The target is an EthD domain-containing protein from an unclassified Azospirillum.

Target sequence: MAIADEVPLSVGPEVTLLYCLRRLQHLSHEQFLAYWSTEHAQLVAEVGPRLGVIRYVQHHGVHMGAAFAMQASRGLAEPFDGIAAISFASWESLEKGNLDQESAAAQARLAADEARFIDHSRSSMIFAHNIRFPGLDVVG

Starting minibinder sequence: SEEKRKKAFAFNYLFAYIVKLLVYGEEDFEIAKEYAKKFKGVIFTDEEIKKIIKMGEEFLKEQ

In silico complex, binder last:
Amino acid sequence: MAIADEVPLSVGPEVTLLYCLRRLQHLSHEQFLAYWSTEHAQLVAEVGPRLGVIRYVQHHGVHMGAAFAMQASRGLAEPFDGIAAISFASWESLEKGNLDQESAAAQARLAADEARFIDHSRSSMIFAHNIRFPGLDVVG
Amino acid sequence: SEEKRKKAFAFNYLFAYIVKLLVYGEEDFEIAKEYAKKFKGVIFTDEEIKKIIKMGEEFLKEQ
């Protein structure tokens, strides 16, 4: 089945925030992943729904020799330690979830916790609409 | 109103930005003021920004 034979699947109005993260310099990659997937993930689970979050995925960077070689072959910028994929039902839902004092406190708690392990000055984010190409999916 | 909604949105992110600066030990009134300008159609006075900085300090004491 070729990609060209299938209509791409739009995820409707869903918006995904892709947060590309680099760790604070005093932390190892492993220390960063441990804090991120435990303490920080618990905070996201606690406050995320009130901010309109409907899905949360952490992509942990893999440090392997083949990966380093592949990255070097393109002269890429320094890789991130991980990428958080945070989804909202729509742009409107995202905006509505950010208009009151409880939302302000939730955002402040997240910002404070992020500053404990993330280097914001070397991190980046985009807001994206998603398109899937199911012709490449392995159907189980 | 739309103006009120814009300022509430801007406040939420300005407050979060100030809190993270405080955690980093990088808080500076001028840095906060410069960030506040990124919210088109919303104006924060110097007094409002100083008040938000104080709110951020109090917020962190309670954490």

Every structure and effect described here comes from comparing computed models of the complex, and none is measured.

## F15V and A16L

In the binder's first helix, F15 rests on the target's A104 and A108, and A16 on its Q107. Is the pair F15V and A16L harmful or helpful?

Very harmful, apparently: the mutant has no reliable predicted placement on the target. Valine may cover the two alanines poorly, or leucine may crowd Q107, but the effects cannot be separated.

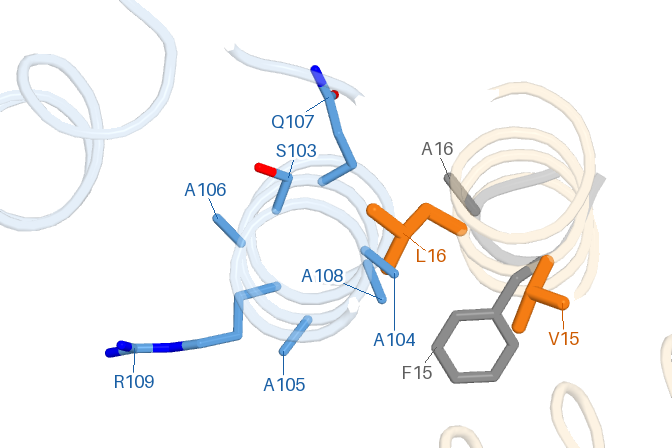
F15V and A16L overlaid on the earlier pose near target A104, Q107 and A108, with old side chains gray, new ones orange and target residues blue. Dashes in these pictures mark polar contacts in a single prediction; a bond that most other predictions lack is treated as absent in the text.

## F59L

F59 reaches from the binder's third helix to the target's A105, A108 and R109. Is the effect of F59L on affinity positive, negative, or null?

Negative, by prediction, and the binder's position becomes uncertain. A broad aromatic ring probably spans this stretch of target helix better than leucine can.

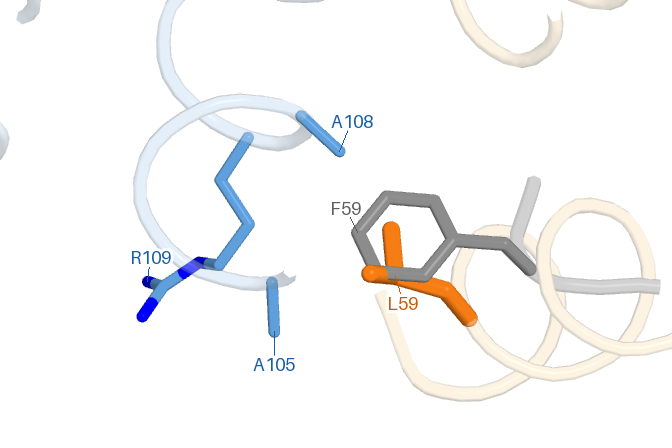
F59L beside target A105, A108 and R109.

## K20I

K20, in the binder's first helix, lies against the target's A111 and H120. What's the binding outcome of K20I?

No meaningful shift is predicted, so the swap is not kept. Isoleucine touches the same residues, suggesting that the charge is dispensable. Elsewhere, binder N12, A16 and V19 lose their respective contacts with target D100, Q107 and A108.

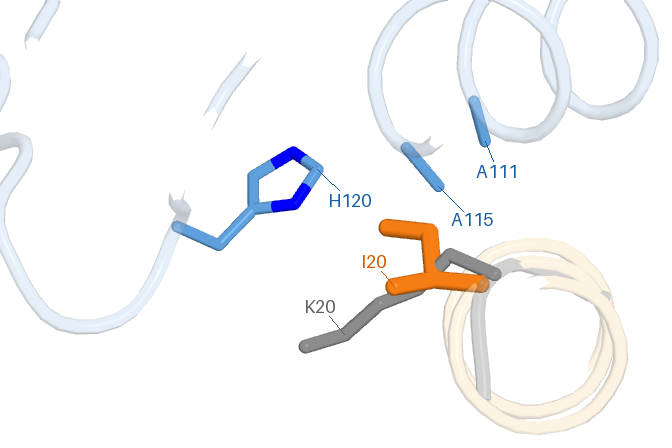
K20I beside target A111, A115 and H120.

## K20M

The parent sequence still has K20 against the target's A111 and H120. Is the interaction likely to be reinforced by K20M?

Yes, likely reinforced, and greatly, so this mutant becomes the parent sequence. M20 touches target H120, while binder A8 gains target L99 and binder F9 gains L94 and E95. Hydrogen bonds from binder N12 to target D100 and binder Y13 to target N98 disappear. Since isoleucine also removes the charge, the benefit may come from methionine's flexible, unbranched shape letting the helix settle differently.

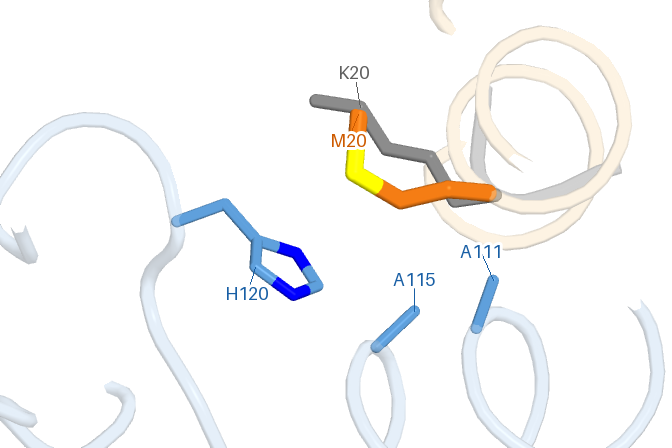
K20M beside target A111, A115 and H120.

## R5K and F9Y

Early in the binder's first helix, R5 touches target L99, and F9 touches target L94, E95 and N98. Do R5K and F9Y make the binder stick better?

No, they make predicted binding worse. Neither new residue keeps a steady contact, and binder A8, F11 and N12 lose packing against target L99, A104 and N98, respectively. The added hydroxyl or lysine's shorter reach may unsettle this end of the helix.

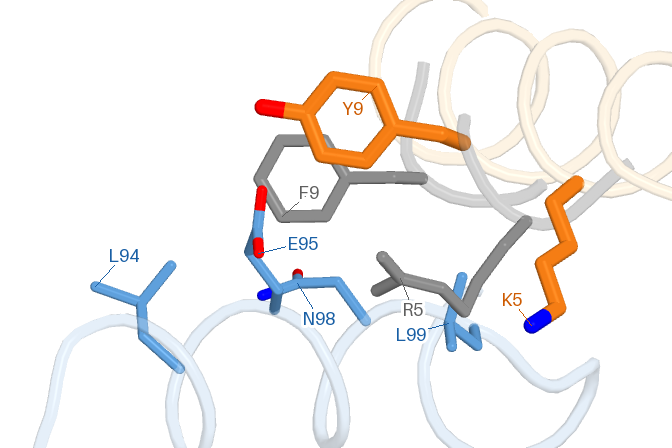
R5K and F9Y near target L94, E95, N98 and L99.

## V19K and M20H

Binder V19 sits on the target's A108 and A112, and M20 on its H120. Is combining V19K with M20H harmful or helpful?

Severely harmful, apparently, with no convincing complex in the model. Burying a charge against alanines is plausibly costly, though the more polar, rigid histidine may contribute too.

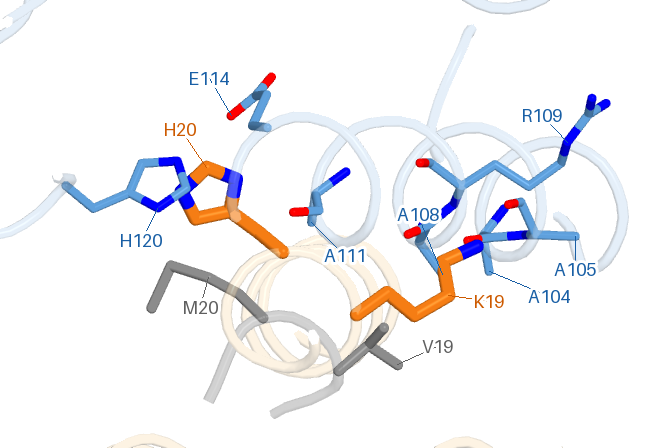
V19K and M20H overlaid on the earlier pose near target A108, A111 and H120.

## N12F and Y13Q

Binder N12 hydrogen-bonds to the target's N98 backbone and S103, and touches N98 and A104. Its neighbor Y13 leans on target N98 and hydrogen-bonds to Q107. Is the effect of N12F with Y13Q on affinity positive, negative, or null?

Strongly negative in the prediction, which finds no dependable pose. Phenylalanine cannot supply asparagine's side-chain hydrogen bonds, and glutamine lacks tyrosine's ring. Either loss could be responsible.

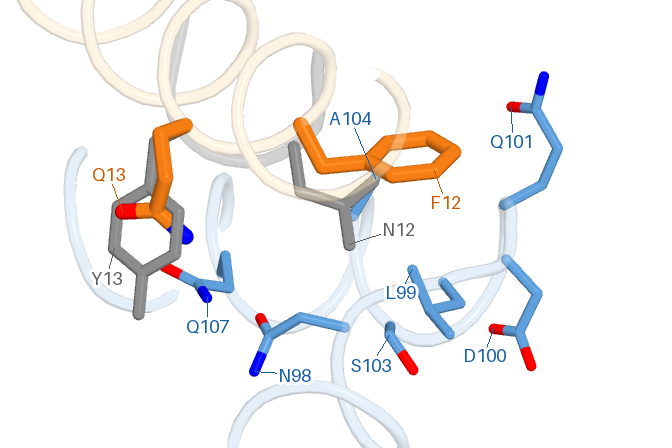
N12F and Y13Q near target N98, S103, A104 and Q107.

## Y13F

The binder's Y13 offers both packing against target N98 and a hydrogen bond to Q107. What's the binding outcome of Y13F?

No meaningful shift is expected, and the parent sequence stays. F13 lies against both N98 and Q107, so the ring seems sufficient without its hydroxyl.

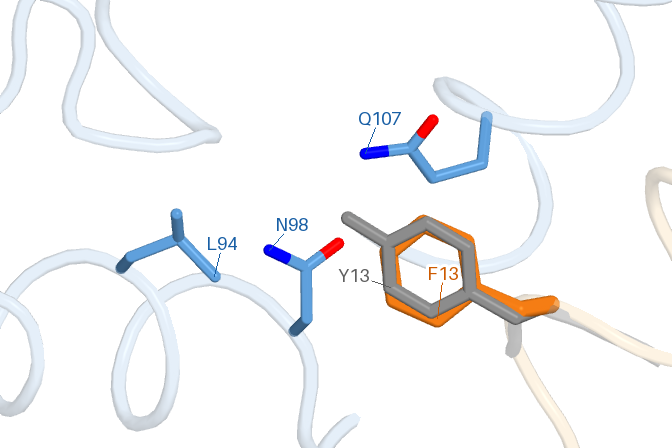
Y13F beside target L94, N98 and Q107.

## A8V and N12E

Binder A8 touches L99 in a target loop, and N12 hydrogen-bonds to the target's N98 backbone and S103. Is the interaction likely to be reinforced by A8V with N12E?

No, likely badly undermined, with no trustworthy placement left. Glutamate is longer, charged and unable to donate asparagine's hydrogen bonds, while valine may crowd L99. Either could spoil the fit.

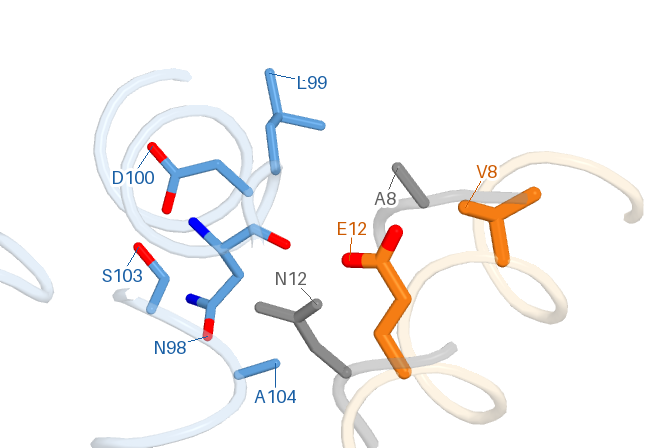
A8V and N12E near target N98, L99 and S103.

## E3K

E3, near the start of the binder's first helix, has no steady contact with the target. Does E3K make the binder stick better?

No, it makes computed binding worse. K3 also stays off the target, while binder N12 loses its packing against target N98. The contacts do not readily explain this, although a positive charge near a helix's amino end can destabilize it.

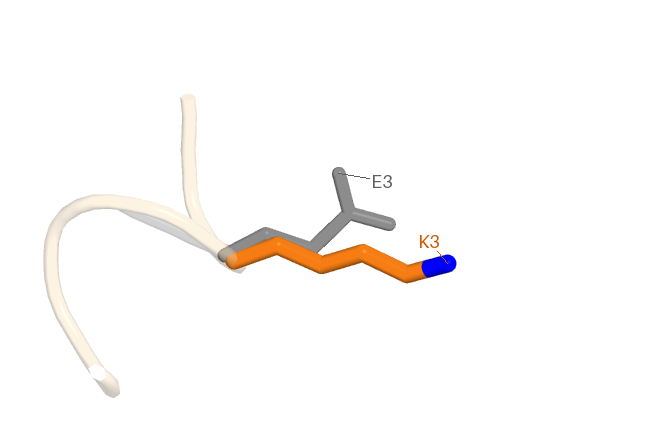
E3K with the old binder overlaid on the new pose and no target residue close enough to draw.

## R5H and F59Q

Binder R5 touches target L99, and F59 covers the target's A105, A108 and R109. Is the pair R5H and F59Q harmful or helpful?

Very harmful, apparently, as the model cannot place the binder with confidence. Polar glutamine probably suits the alanine patch poorly, consistent with the cost of losing the ring in F59L, but R5H may share the blame.

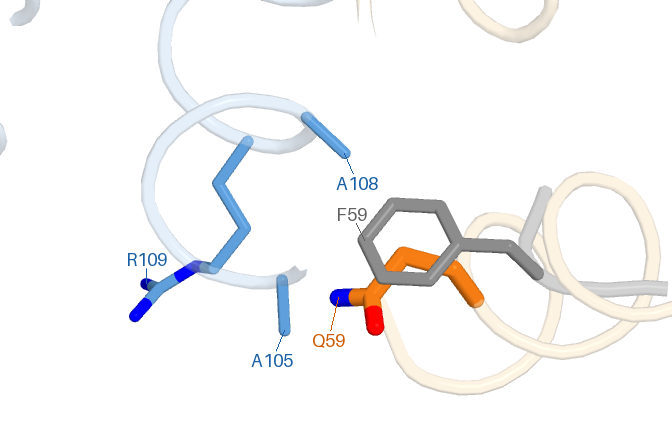
F59Q beside target A105, A108 and R109.

## A8V and V23I

Toward opposite ends of the binder's first helix, A8 meets target L99 and V23 meets target A112 and A115. Is the effect of A8V with V23I on affinity positive, negative, or null?

Sharply negative, by prediction, and no clear pose emerges. Both swaps add bulk where the fit may already be snug, but neither is tested alone.

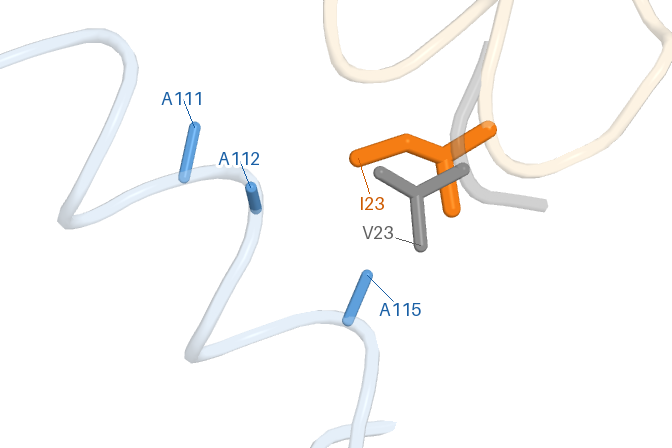
V23I beside target A111, A112 and A115.

## V19L

Binder V19 nestles against A108 and A112, a turn apart on the target helix. What's the binding outcome of V19L?

A large predicted reduction, with no settled placement. Leucine is also hydrophobic, so the likely problem is shape: its longer side chain may hold the two helices apart.

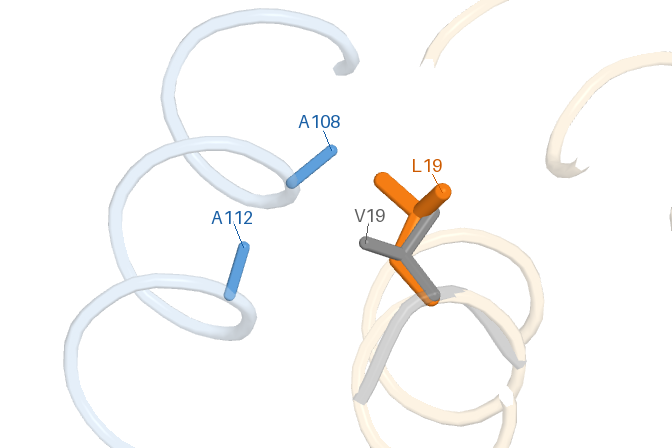
V19L overlaid on the earlier pose beside target A108 and A112.

## N12Y

Binder N12 bridges the target's N98 backbone and S103, where a loop enters a helix. Is the interaction likely to be reinforced by N12Y?

No, likely severely undermined, and the modelled complex becomes unreliable. This swap isolates position 12. Together with the phenylalanine and glutamate mutants, it suggests that the site needs a compact, neutral hydrogen-bonding side chain.

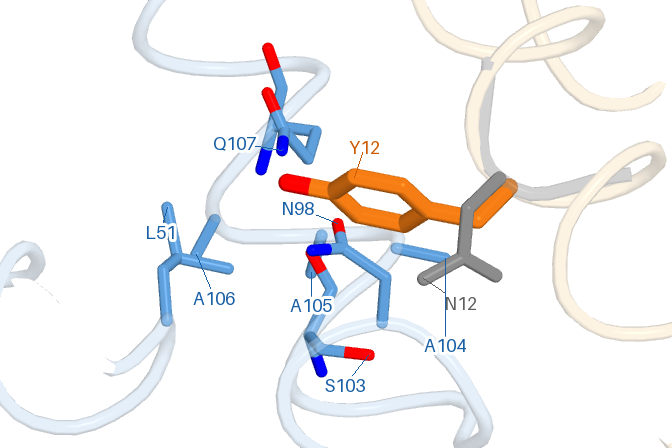
N12Y overlaid on the earlier pose near target N98, S103, A104 and Q107.

## Y13F and E27L

Binder Y13 contacts target N98 and Q107, while E27, in a binder loop, has no steady target partner. Do Y13F and E27L make the binder stick better?

Yes, they improve predicted binding, and both enter the parent sequence. F13 rests on N98 and Q107 without the hydrogen bond, and L27 makes no lasting target contact. Because Y13F alone changes little, the gain seems to need E27L, alone or in combination, for reasons the contacts do not reveal.

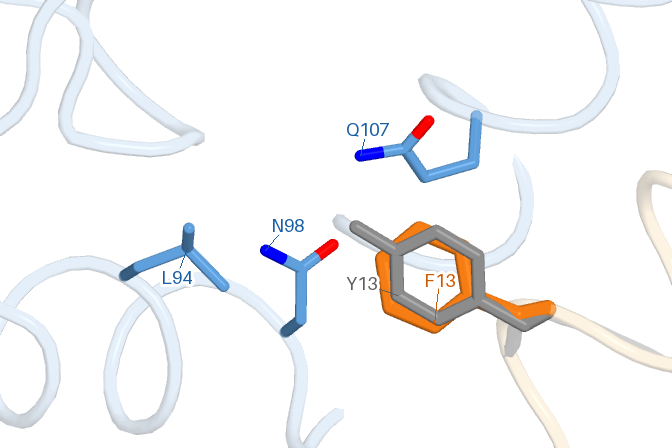
Y13F beside target L94, N98 and Q107.

## F9P and V23F

Binder F9 covers the target's L94, E95 and N98, and V23 faces its A112 and A115. Is combining F9P with V23F harmful or helpful?

Highly harmful, apparently, leaving no credible predicted pose. Proline removes the ring and tends to break helices, while phenylalanine may be too large against the alanines. Either might suffice.

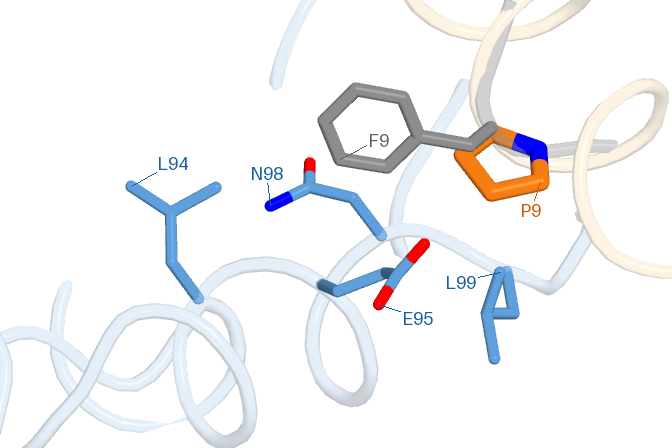
F9P overlaid on the earlier pose near target L94, E95, N98 and L99.

## F13A

The binder's F13 ring lies against target N98 and Q107. Is the effect of F13A on affinity positive, negative, or null?

Strongly negative, as computed. A13 has no steady contact, and binder F11 and N12 lose packing against target A104 and N98, although N12 gains a hydrogen bond to the target's D100 backbone. With tyrosine and phenylalanine both tolerated, the ring's bulk appears to matter.

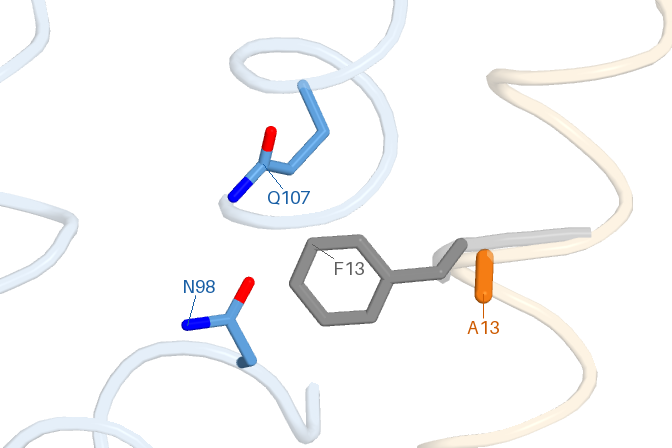
F13A beside target N98 and Q107.

## Y24K and I31K

Binder Y24 touches the target's A115 and H120 and hydrogen-bonds to its backbone at I118 and H120. I31, in the binder's second helix, has no steady target contact. What's the binding outcome of Y24K with I31K?

A predicted improvement, and both swaps join the parent sequence. K24 retains only A115, K31 stays off the target, and binder V19 loses target A112. These losses do not explain the gain. The added positive charge might help, but neither swap can be credited alone.

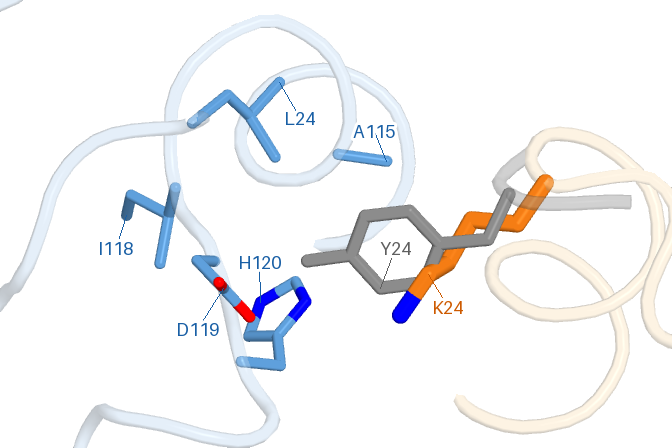
Y24K near target A115, I118, D119 and H120.

## F9M and F11Y

In the binder's first helix, F9 meets target L94, E95 and N98, and F11 meets target A104. Is the interaction likely to be reinforced by F9M with F11Y?

No, likely greatly undermined. M9 keeps only E95, and Y11 has no steady contact. Binder A8 and N12 lose packing against target L99 and N98, though N12 gains a hydrogen bond to the target's D100 backbone. Methionine may cover less than the ring, or tyrosine's hydroxyl may suit its surroundings poorly.

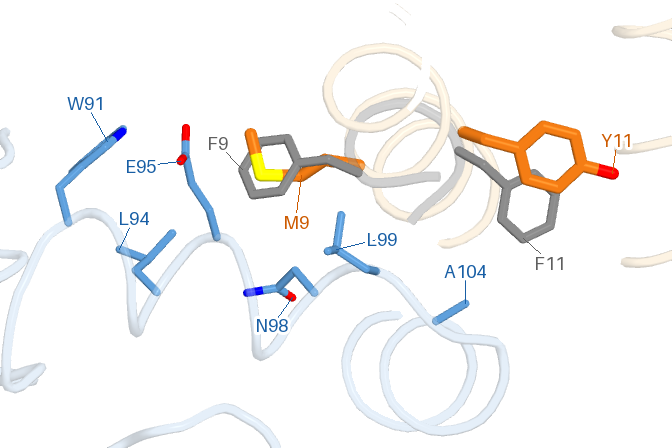
F9M and F11Y near target L94, E95, N98 and A104.

## What does this target want from a binder?

The best design carries Y13F, K20M, Y24K, E27L and I31K. Its interface is confidently modelled, and it is predicted to bind far better than the start.

Final sequence: SEEKRKKAFAFNFLFAYIVMLLVKGELDFEKAKEYAKKFKGVIFTDEEIKKIIKMGEEFLKEQ

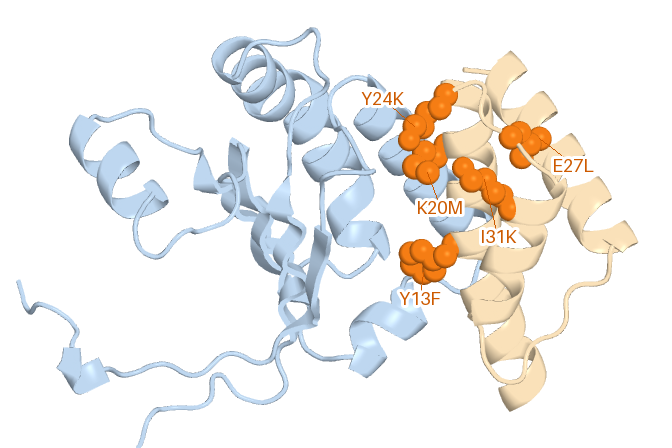
The final complex, with the target pale blue, the binder pale orange and side chains that differ from the start as orange spheres.

The predictions favor a closely fitted hydrophobic face against the target's alanine-rich helix. On the binder, that means phenylalanine at 59, valine at 19 and flexible methionine at 20, beside target H120. Keeping binder F15, A16 and V23 also looks prudent, though that evidence comes from paired swaps.

Around the target's N98 loop, they favor asparagine at binder position 12 for hydrogen bonding and an aromatic ring at 13, probably supported by A8, F9 and F11. Leucine at 27 and lysines at 24 and 31 are favored in the combinations tried, without a clear structural reason.

The predictions argue against enlarging N12 or V19, removing the rings at 13 or 59, and reversing the charge at 3. Less certainly, they disfavor polar or charged side chains at 19 and 59, and proline within the contacting helix.